Scientist: How does a binder grip a surface where greasy side chains lie among acidic groups and exposed loop backbone? That is the problem on H/ACA ribonucleoprotein complex subunit 2 from Selaginella moellendorffii.

The target is: MDYPLATGHIKNKVLSILDSAVQLNLVRKGINEVLKTLERGQTGFVVIASDTEPLEIVSSVIAEATMKNFSYVFVPSKLELGRICGIARPVSAVIVTSSKGDVDAHTREFEDAIATLLI

The starting minibinder is: SPEEEELKELIEEIKKILEELKKHVKILKKKGEKKKIKRLKKGFRFIIEIEVKKSGNGKKAKKLLRRAERFIEYLSKQ

Computed backbone of the complex, before any changes:
């Protein structure tokens, strides 16, 4: 696979890491909220749903995450992403970061989980 | 025809995405940020592939995808 899309085991690891971050209140949800948070965050990672419509609206998220040195990955389902975040509605993008929290461990786990997609 | 109009709309959408990519690549090339360029191209290529697949798997859609991929690779060589 030559795209940054997490499926199967890799997706399950990503969602597990994200679930942990949700429990610690380190997650912000929604494309506009992700873009705002990228301006403020020091380190972290972004998860984007590839079934977002229109998908072109996530191009800004990819660009800003890249510019700010945030790792990112796609997952297939915005419904599944919403459920991990404890929301009954679809979520197109989320960001894990903190101005004061310990996100380095989550970010390292995330990057390790998706390492084969980044090469 | 409806099929021709859908293809024209897809082409315009792809052009907008490629123009955005081109802007960022120009800035990153001036800064020597080769790794960021590679990451950006990979993400934008994926977006384009998904949009093209939504339009179907016809010959015209596949041709459009190949042209977009060649354009993306060419951006970093300039």
């Amino acid at each position: 696979m030559d795209y940054p899309l997490a499926t199967g085991h890799i997706k399950n690891k990503v969602l597990s890491i994200l679930d942990s971050a949700v429990q610690l209140n380190l997650v912000r949800k929604g494309i506009n909220e992700v873009l705002k948070t990228l301006e403020r965050g020091q380190t972290g990672f972004v998860v984007i749903a590839s079934d977002t419509e229109p998908l072109e609206i996530v191009s800004s998220v990819i660009a800003e995450a890249t510019m700010k040195n945030f790792s990112y990955v796609f997952v297939p389902s915005k419904l599944e992403l919403g459920r991990i975040c404890g929301i009954a509605r679809p979520v197109s993008a989320v960001i894990v970061t903190s101005s004061k929290g310990d996100v380095d461990a989550h970010t390292r786990e995330f990057e390790d989980a998706i390492a084969t997609l980044l090469i | 025809s409806p099929e021709e109009e859908e293809l024209k709309e897809l082409i315009e959408e792809i052009k907008k995405i490629l123009e955005e990519l081109k802007k960022h690549v120009k800035i990153l090339k001036k800064k020597g940020e080769k790794k960021k360029i590679k990451r950006l191209k990979k993400g934008f290529r994926f977006i384009i592939e998904i949009e093209v697949k939504k339009s179907g798997n016809g010959k015209k859609a596949k041709k459009l995808l190949r042209r977009a991929e060649r354009f993306i690779e060419y951006l970093s060589k300039q």

Colleague: Bear in mind that every structure and every shift in binding here is computed, with no measurement to confirm it.

Scientist: The first candidate is K42→R, in binder helix 2. The lysine lies against target Y3 and P4 and hydrogen-bonds to the L117 backbone. What happens?

Colleague: It is predicted to bind far worse, with no reliable placement. The charge is unchanged, so arginine's broader tip may fit poorly. The start remains our reference, the best design so far.

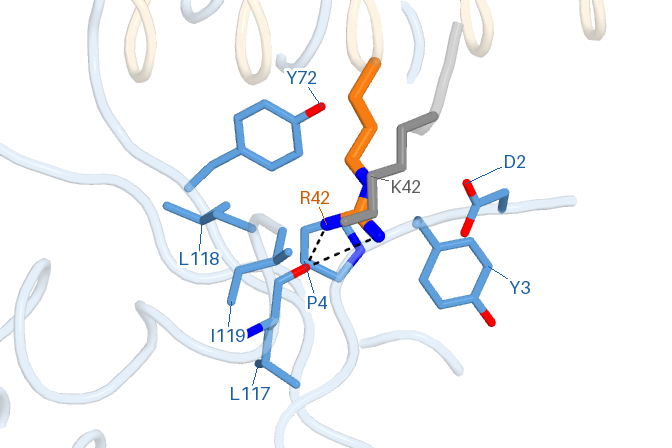
K42→R near target Y3, P4 and L117, with the old side chain gray, the new one orange and target residues blue. In every panel, a dashed line is a polar contact in that particular model; a bond that most other predictions lack is treated as absent in the text.

Scientist: And K54→R, on the same helix? This lysine grazes target T52, E53 and L55.

Colleague: That ranks higher and becomes the reference. Arginine hydrogen-bonds to the target backbone at S50 and T52 and rests against E53 and L55. Its several donors probably suit the loop's carbonyls.

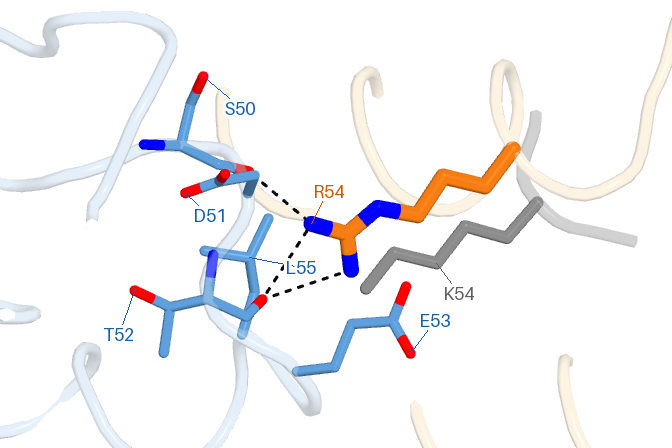
K54→R beside target S50, T52, E53 and L55.

Scientist: What about E20→Q with K36→E? In helix 1, E20 hydrogen-bonds to target S59 and S60. In helix 2, K36 touches target T66 and M67, bonding to the latter's backbone.

Colleague: The pair ranks far lower. Q20 keeps only the S59 bond, and E36 hardly reaches target T66 and N69. Either loss could be responsible.

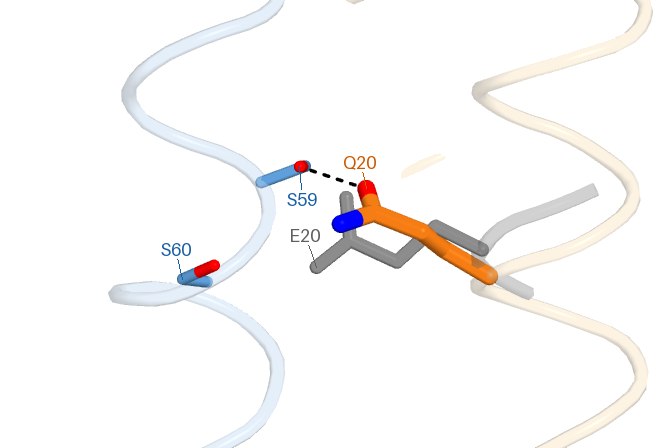
E20→Q beside target S59 and S60.

Scientist: Suppose L28→V comes with F44→L. L28, in helix 1, contacts target M67, while F44, in helix 2, covers target S59 and I62.

Colleague: Predicted binding is much worse, and no convincing complex emerges. Both side chains shrink, so packing may suffer at either place.

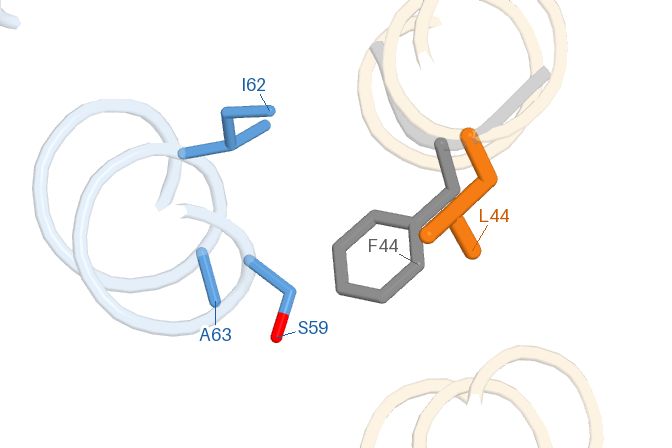
F44→L laid onto the earlier design's pose, near target S59, I62 and A63.

Scientist: And F44→L alone, over that same patch?

Colleague: It also ranks far lower, without a dependable pose, so this mutation suffices. Leucine probably cannot replace the ring's broad face against the target helix.

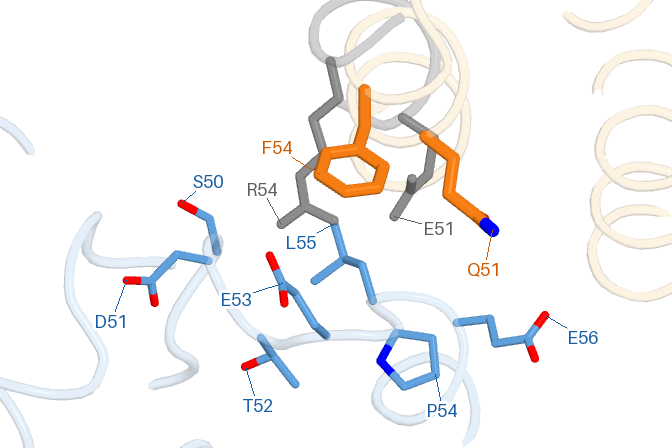
E51→Q and R54→F beside target S50, T52, E53, L55 and E56.

Scientist: Take E51→Q with R54→F. E51, in helix 2, touches target L55 and bonds to its backbone, while R54 holds the neighboring loop.

Colleague: Together they are predicted to be harmful. The backbone bonds vanish, leaving Q51 skimming target E56 and F54 skimming E53. Those losses are the likely cause, though their shares cannot be separated.

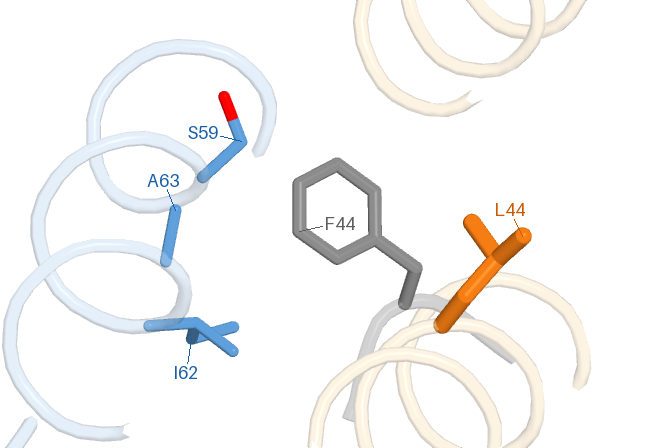
F44→L alone, laid onto the earlier design's pose near target S59, I62 and A63.

Scientist: How does G43→T fare? This helix 2 glycine scarcely meets target I62 and Y72.

Colleague: It is predicted to bind better, and joins R54 in the reference. Threonine nestles against target I62, Y72 and F74 and hydrogen-bonds to Y72, apparently filling a gap with both a methyl and a hydroxyl. Elsewhere, binder I27 gains contact with target M67, and binder R39 loses a backbone bond to target F70.

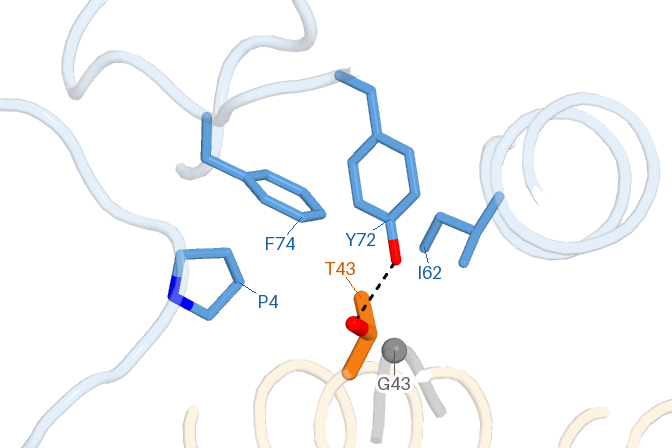
G43→T among target I62, Y72 and F74.

Scientist: What of E49→A, at a helix 2 position with no lasting target contact in the reference?

Colleague: It is predicted to be harmless, but is not carried forward. Alanine finds no partner either, which probably explains the indifference.

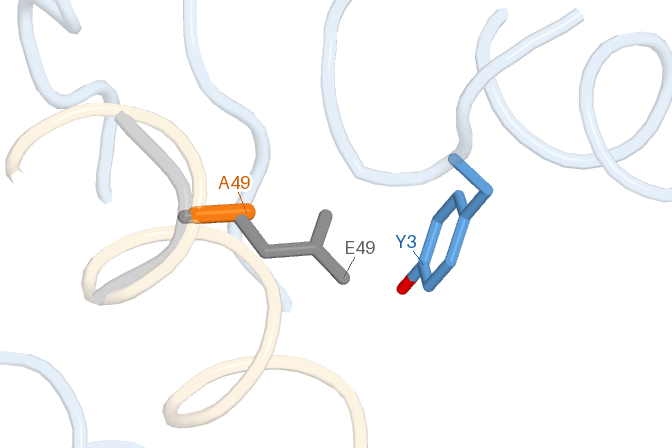
E49→A near target Y3.

Scientist: And E51→N, replacing the glutamate that holds target L55 and its backbone?

Colleague: That ranks lower. Asparagine only brushes L55, and new contacts elsewhere, including a salt bridge from binder K16 to target E56, do not compensate. A carboxylate may be the better acceptor for the backbone NH.

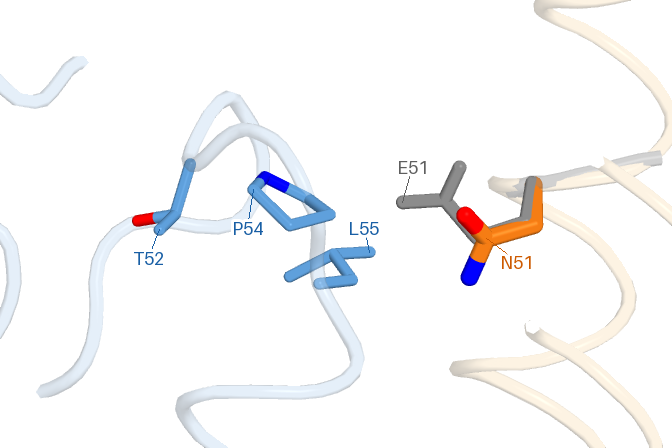
E51→N beside target T52, P54 and L55.

Scientist: Consider T43→A with R54→H. T43 contacts target I62, Y72 and F74. R54 has its backbone bonds and here a salt bridge to target E53.

Colleague: This candidate is predicted to bind worse. A43 retains only packing against Y72, and H54 hardly meets E53. Both lose hydrogen bonds, so both may contribute.

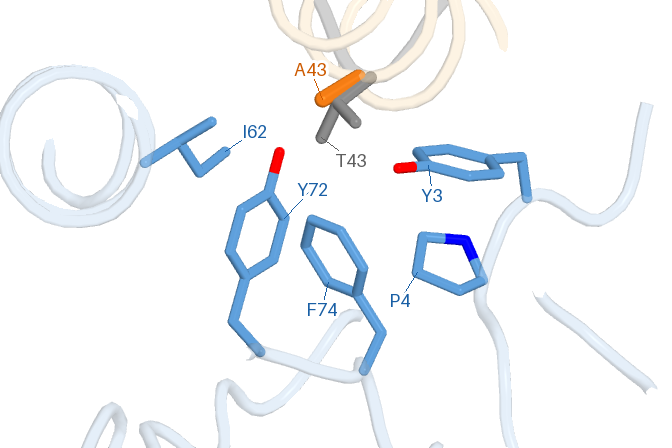
T43→A among target I62, Y72 and F74.

Scientist: What does I47→Q do? The isoleucine, in helix 2, sits against target L55, S59, I62 and F74.

Colleague: It ranks far lower, and the binder's placement becomes uncertain. Burying an amide among mostly nonpolar groups is probably costly.

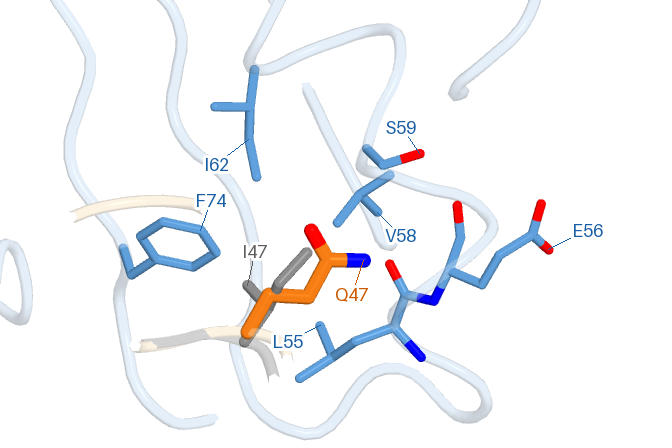
I47→Q laid onto the earlier design's pose, near target L55, S59, I62 and F74.

Scientist: Next door is F46→L. The ring touches target Y3, P4, L5 and F74.

Colleague: That is predicted to be very harmful. The binder shifts, leucine meets target M1, Y3, I62 and F74, and binder E13, K16 and I17 all leave target E56. The ring may help set the whole binder's orientation.

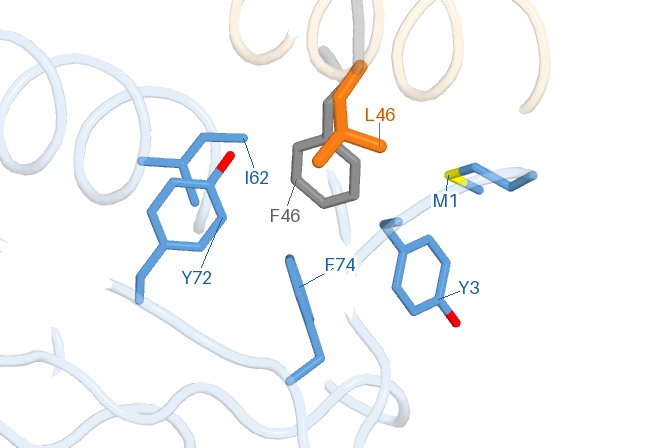
F46→L with the old binder laid onto the new pose, near target M1, Y3, I62 and F74.

Scientist: And I50→Y, where helix 2 leans on target L55?

Colleague: It is predicted to bind much worse. Yet tyrosine keeps L55 and adds target S50, while binder R54 gains a backbone bond to target D51. The contacts do not explain this result.

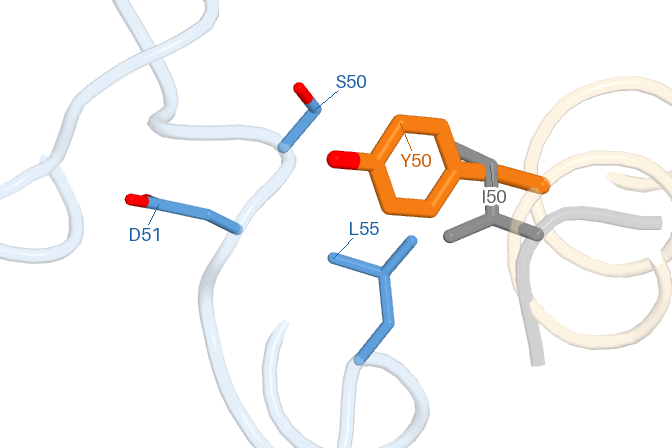
I50→Y beside target S50, D51 and L55.

Scientist: How about L28→F with F44→Q? The leucine meets target M67, and the phenylalanine meets S59 and I62.

Colleague: They rank far lower and yield no trustworthy pose. Losing the F44 ring could suffice, as it does with leucine, so the effect of L28→F remains unknown.

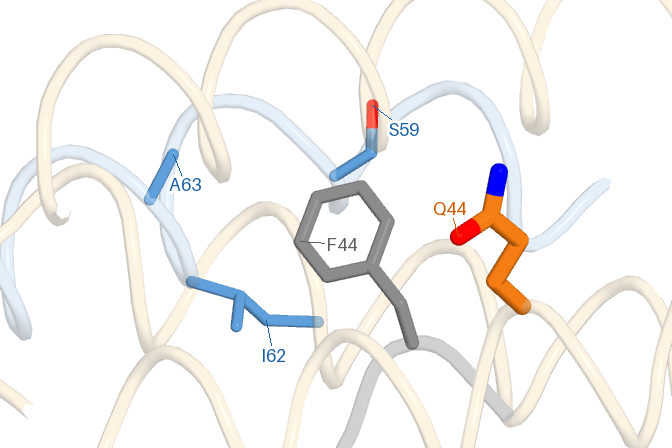
F44→Q laid onto the earlier design's pose, near target S59, I62 and A63.

Scientist: What happens with R54→Y, given arginine's bonds to target S50, T52 and E53?

Colleague: Predicted binding is far worse, with no clear docking arrangement. Like phenylalanine and histidine, tyrosine presumably cannot match arginine's combination of reach, charge and donors.

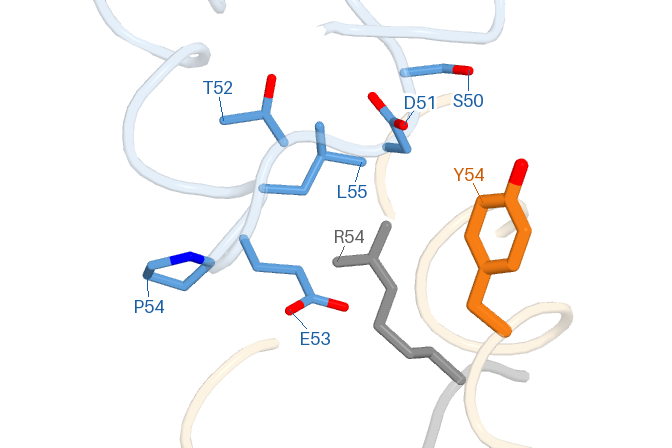
R54→Y near target S50, T52 and E53.

Scientist: And K36→H? In this reference, lysine touches target T66 and hydrogen-bonds to N69 and the M67 backbone.

Colleague: It ranks much lower. Histidine bonds to the T66 backbone and lies against N69, while the pose shifts and helix 1 loses its packing against target E56. Accommodating the ring may displace the binder.

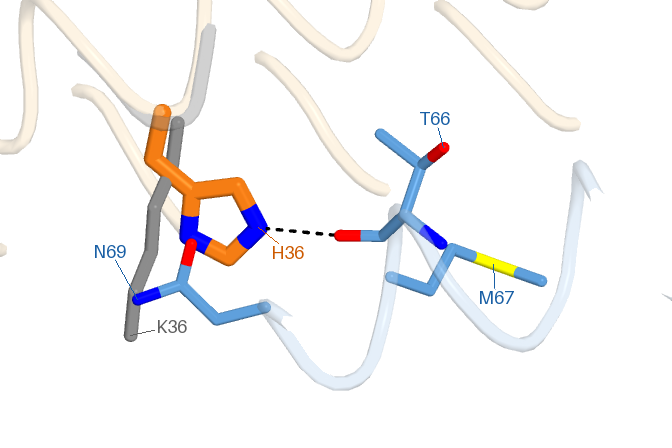
K36→H with the old binder laid onto the new pose, near target T66, M67 and N69.

Scientist: From those same lysine contacts, what does K36→N do?

Colleague: It ranks about level, so the reference keeps lysine. Asparagine preserves the T66 contact and N69 bond, suggesting that positive charge is dispensable here.

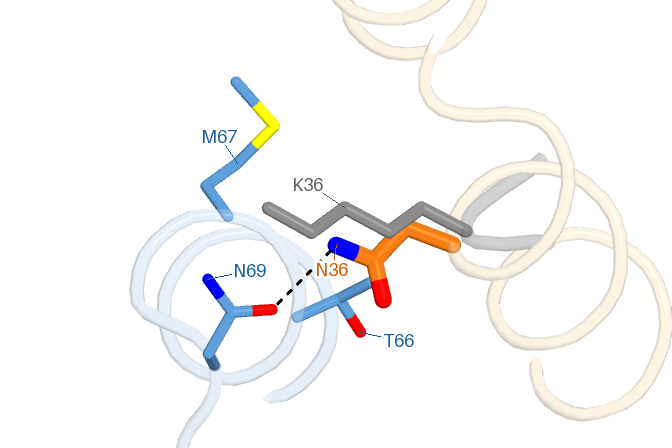
K36→N beside target T66, M67 and N69.

Scientist: What about E51→D, at the contact with target L55 and its backbone?

Colleague: Predicted binding is essentially unchanged, and glutamate stays. Aspartate touches target P54 and L55 and bonds to the backbone of L55 and E56. Since asparagine ranks lower, the carboxylate seems to matter more than length.

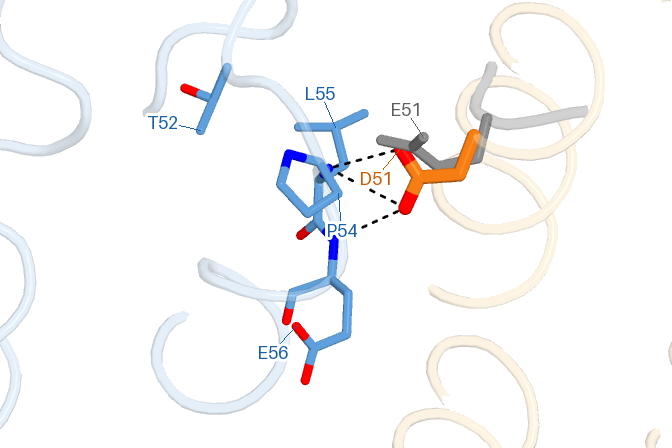
E51→D beside target P54, L55 and E56.

Scientist: And E49→K with Y74→R, the latter in binder helix 3? Neither original residue has a steady target partner.

Colleague: The pair ranks higher, and both enter the reference. Neither new residue makes lasting contact, although binder F46 now reaches target S50. Added positive charge might complement this acidic site, but the contacts give no clear explanation, and neither mutation can take sole credit.

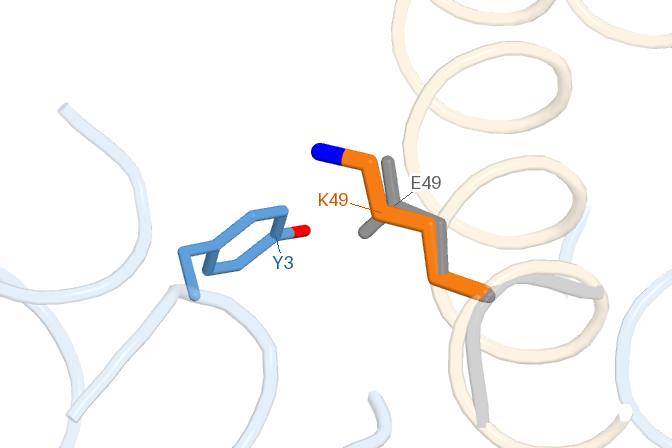
E49→K near target Y3.

Scientist: Which design comes out best overall?

Colleague: The one carrying G43→T, E49→K, K54→R and Y74→R. It is predicted to bind far better than the start, with a confidently modelled interface.

Its sequence is: SPEEEELKELIEEIKKILEELKKHVKILKKKGEKKKIKRLKKTFRFIIKIEVKRSGNGKKAKKLLRRAERFIERLSKQ

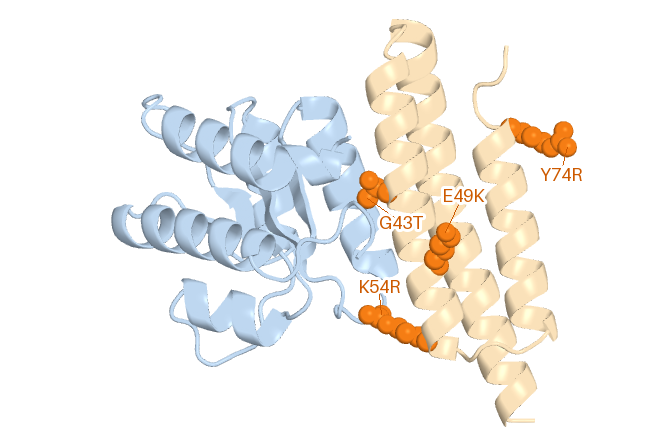
The whole final complex, with the target pale blue, the binder pale orange and side chains that differ from the start as orange spheres.

Scientist: So what does this target want from a binder?

Colleague: The predictions favor a nonpolar face on helix 2, with L40, F44, F46, I47 and I50 covering the patch around target L55, I62 and F74, and a threonine at 43 reaching target Y72. At the loop, they favor a carboxylate at binder position 51 and arginine at 54, both bonding to backbone. Helix 1 adds polar contact from E20 to target S60 and nonpolar contact with target M67, while binder position 36 accepts lysine or asparagine.

They argue against trading the binder's rings at 44 or 46 for leucine, putting an amide at 47 or 51, or introducing histidine at 36, arginine at 42, tyrosine at 50 or an aromatic ring at 54.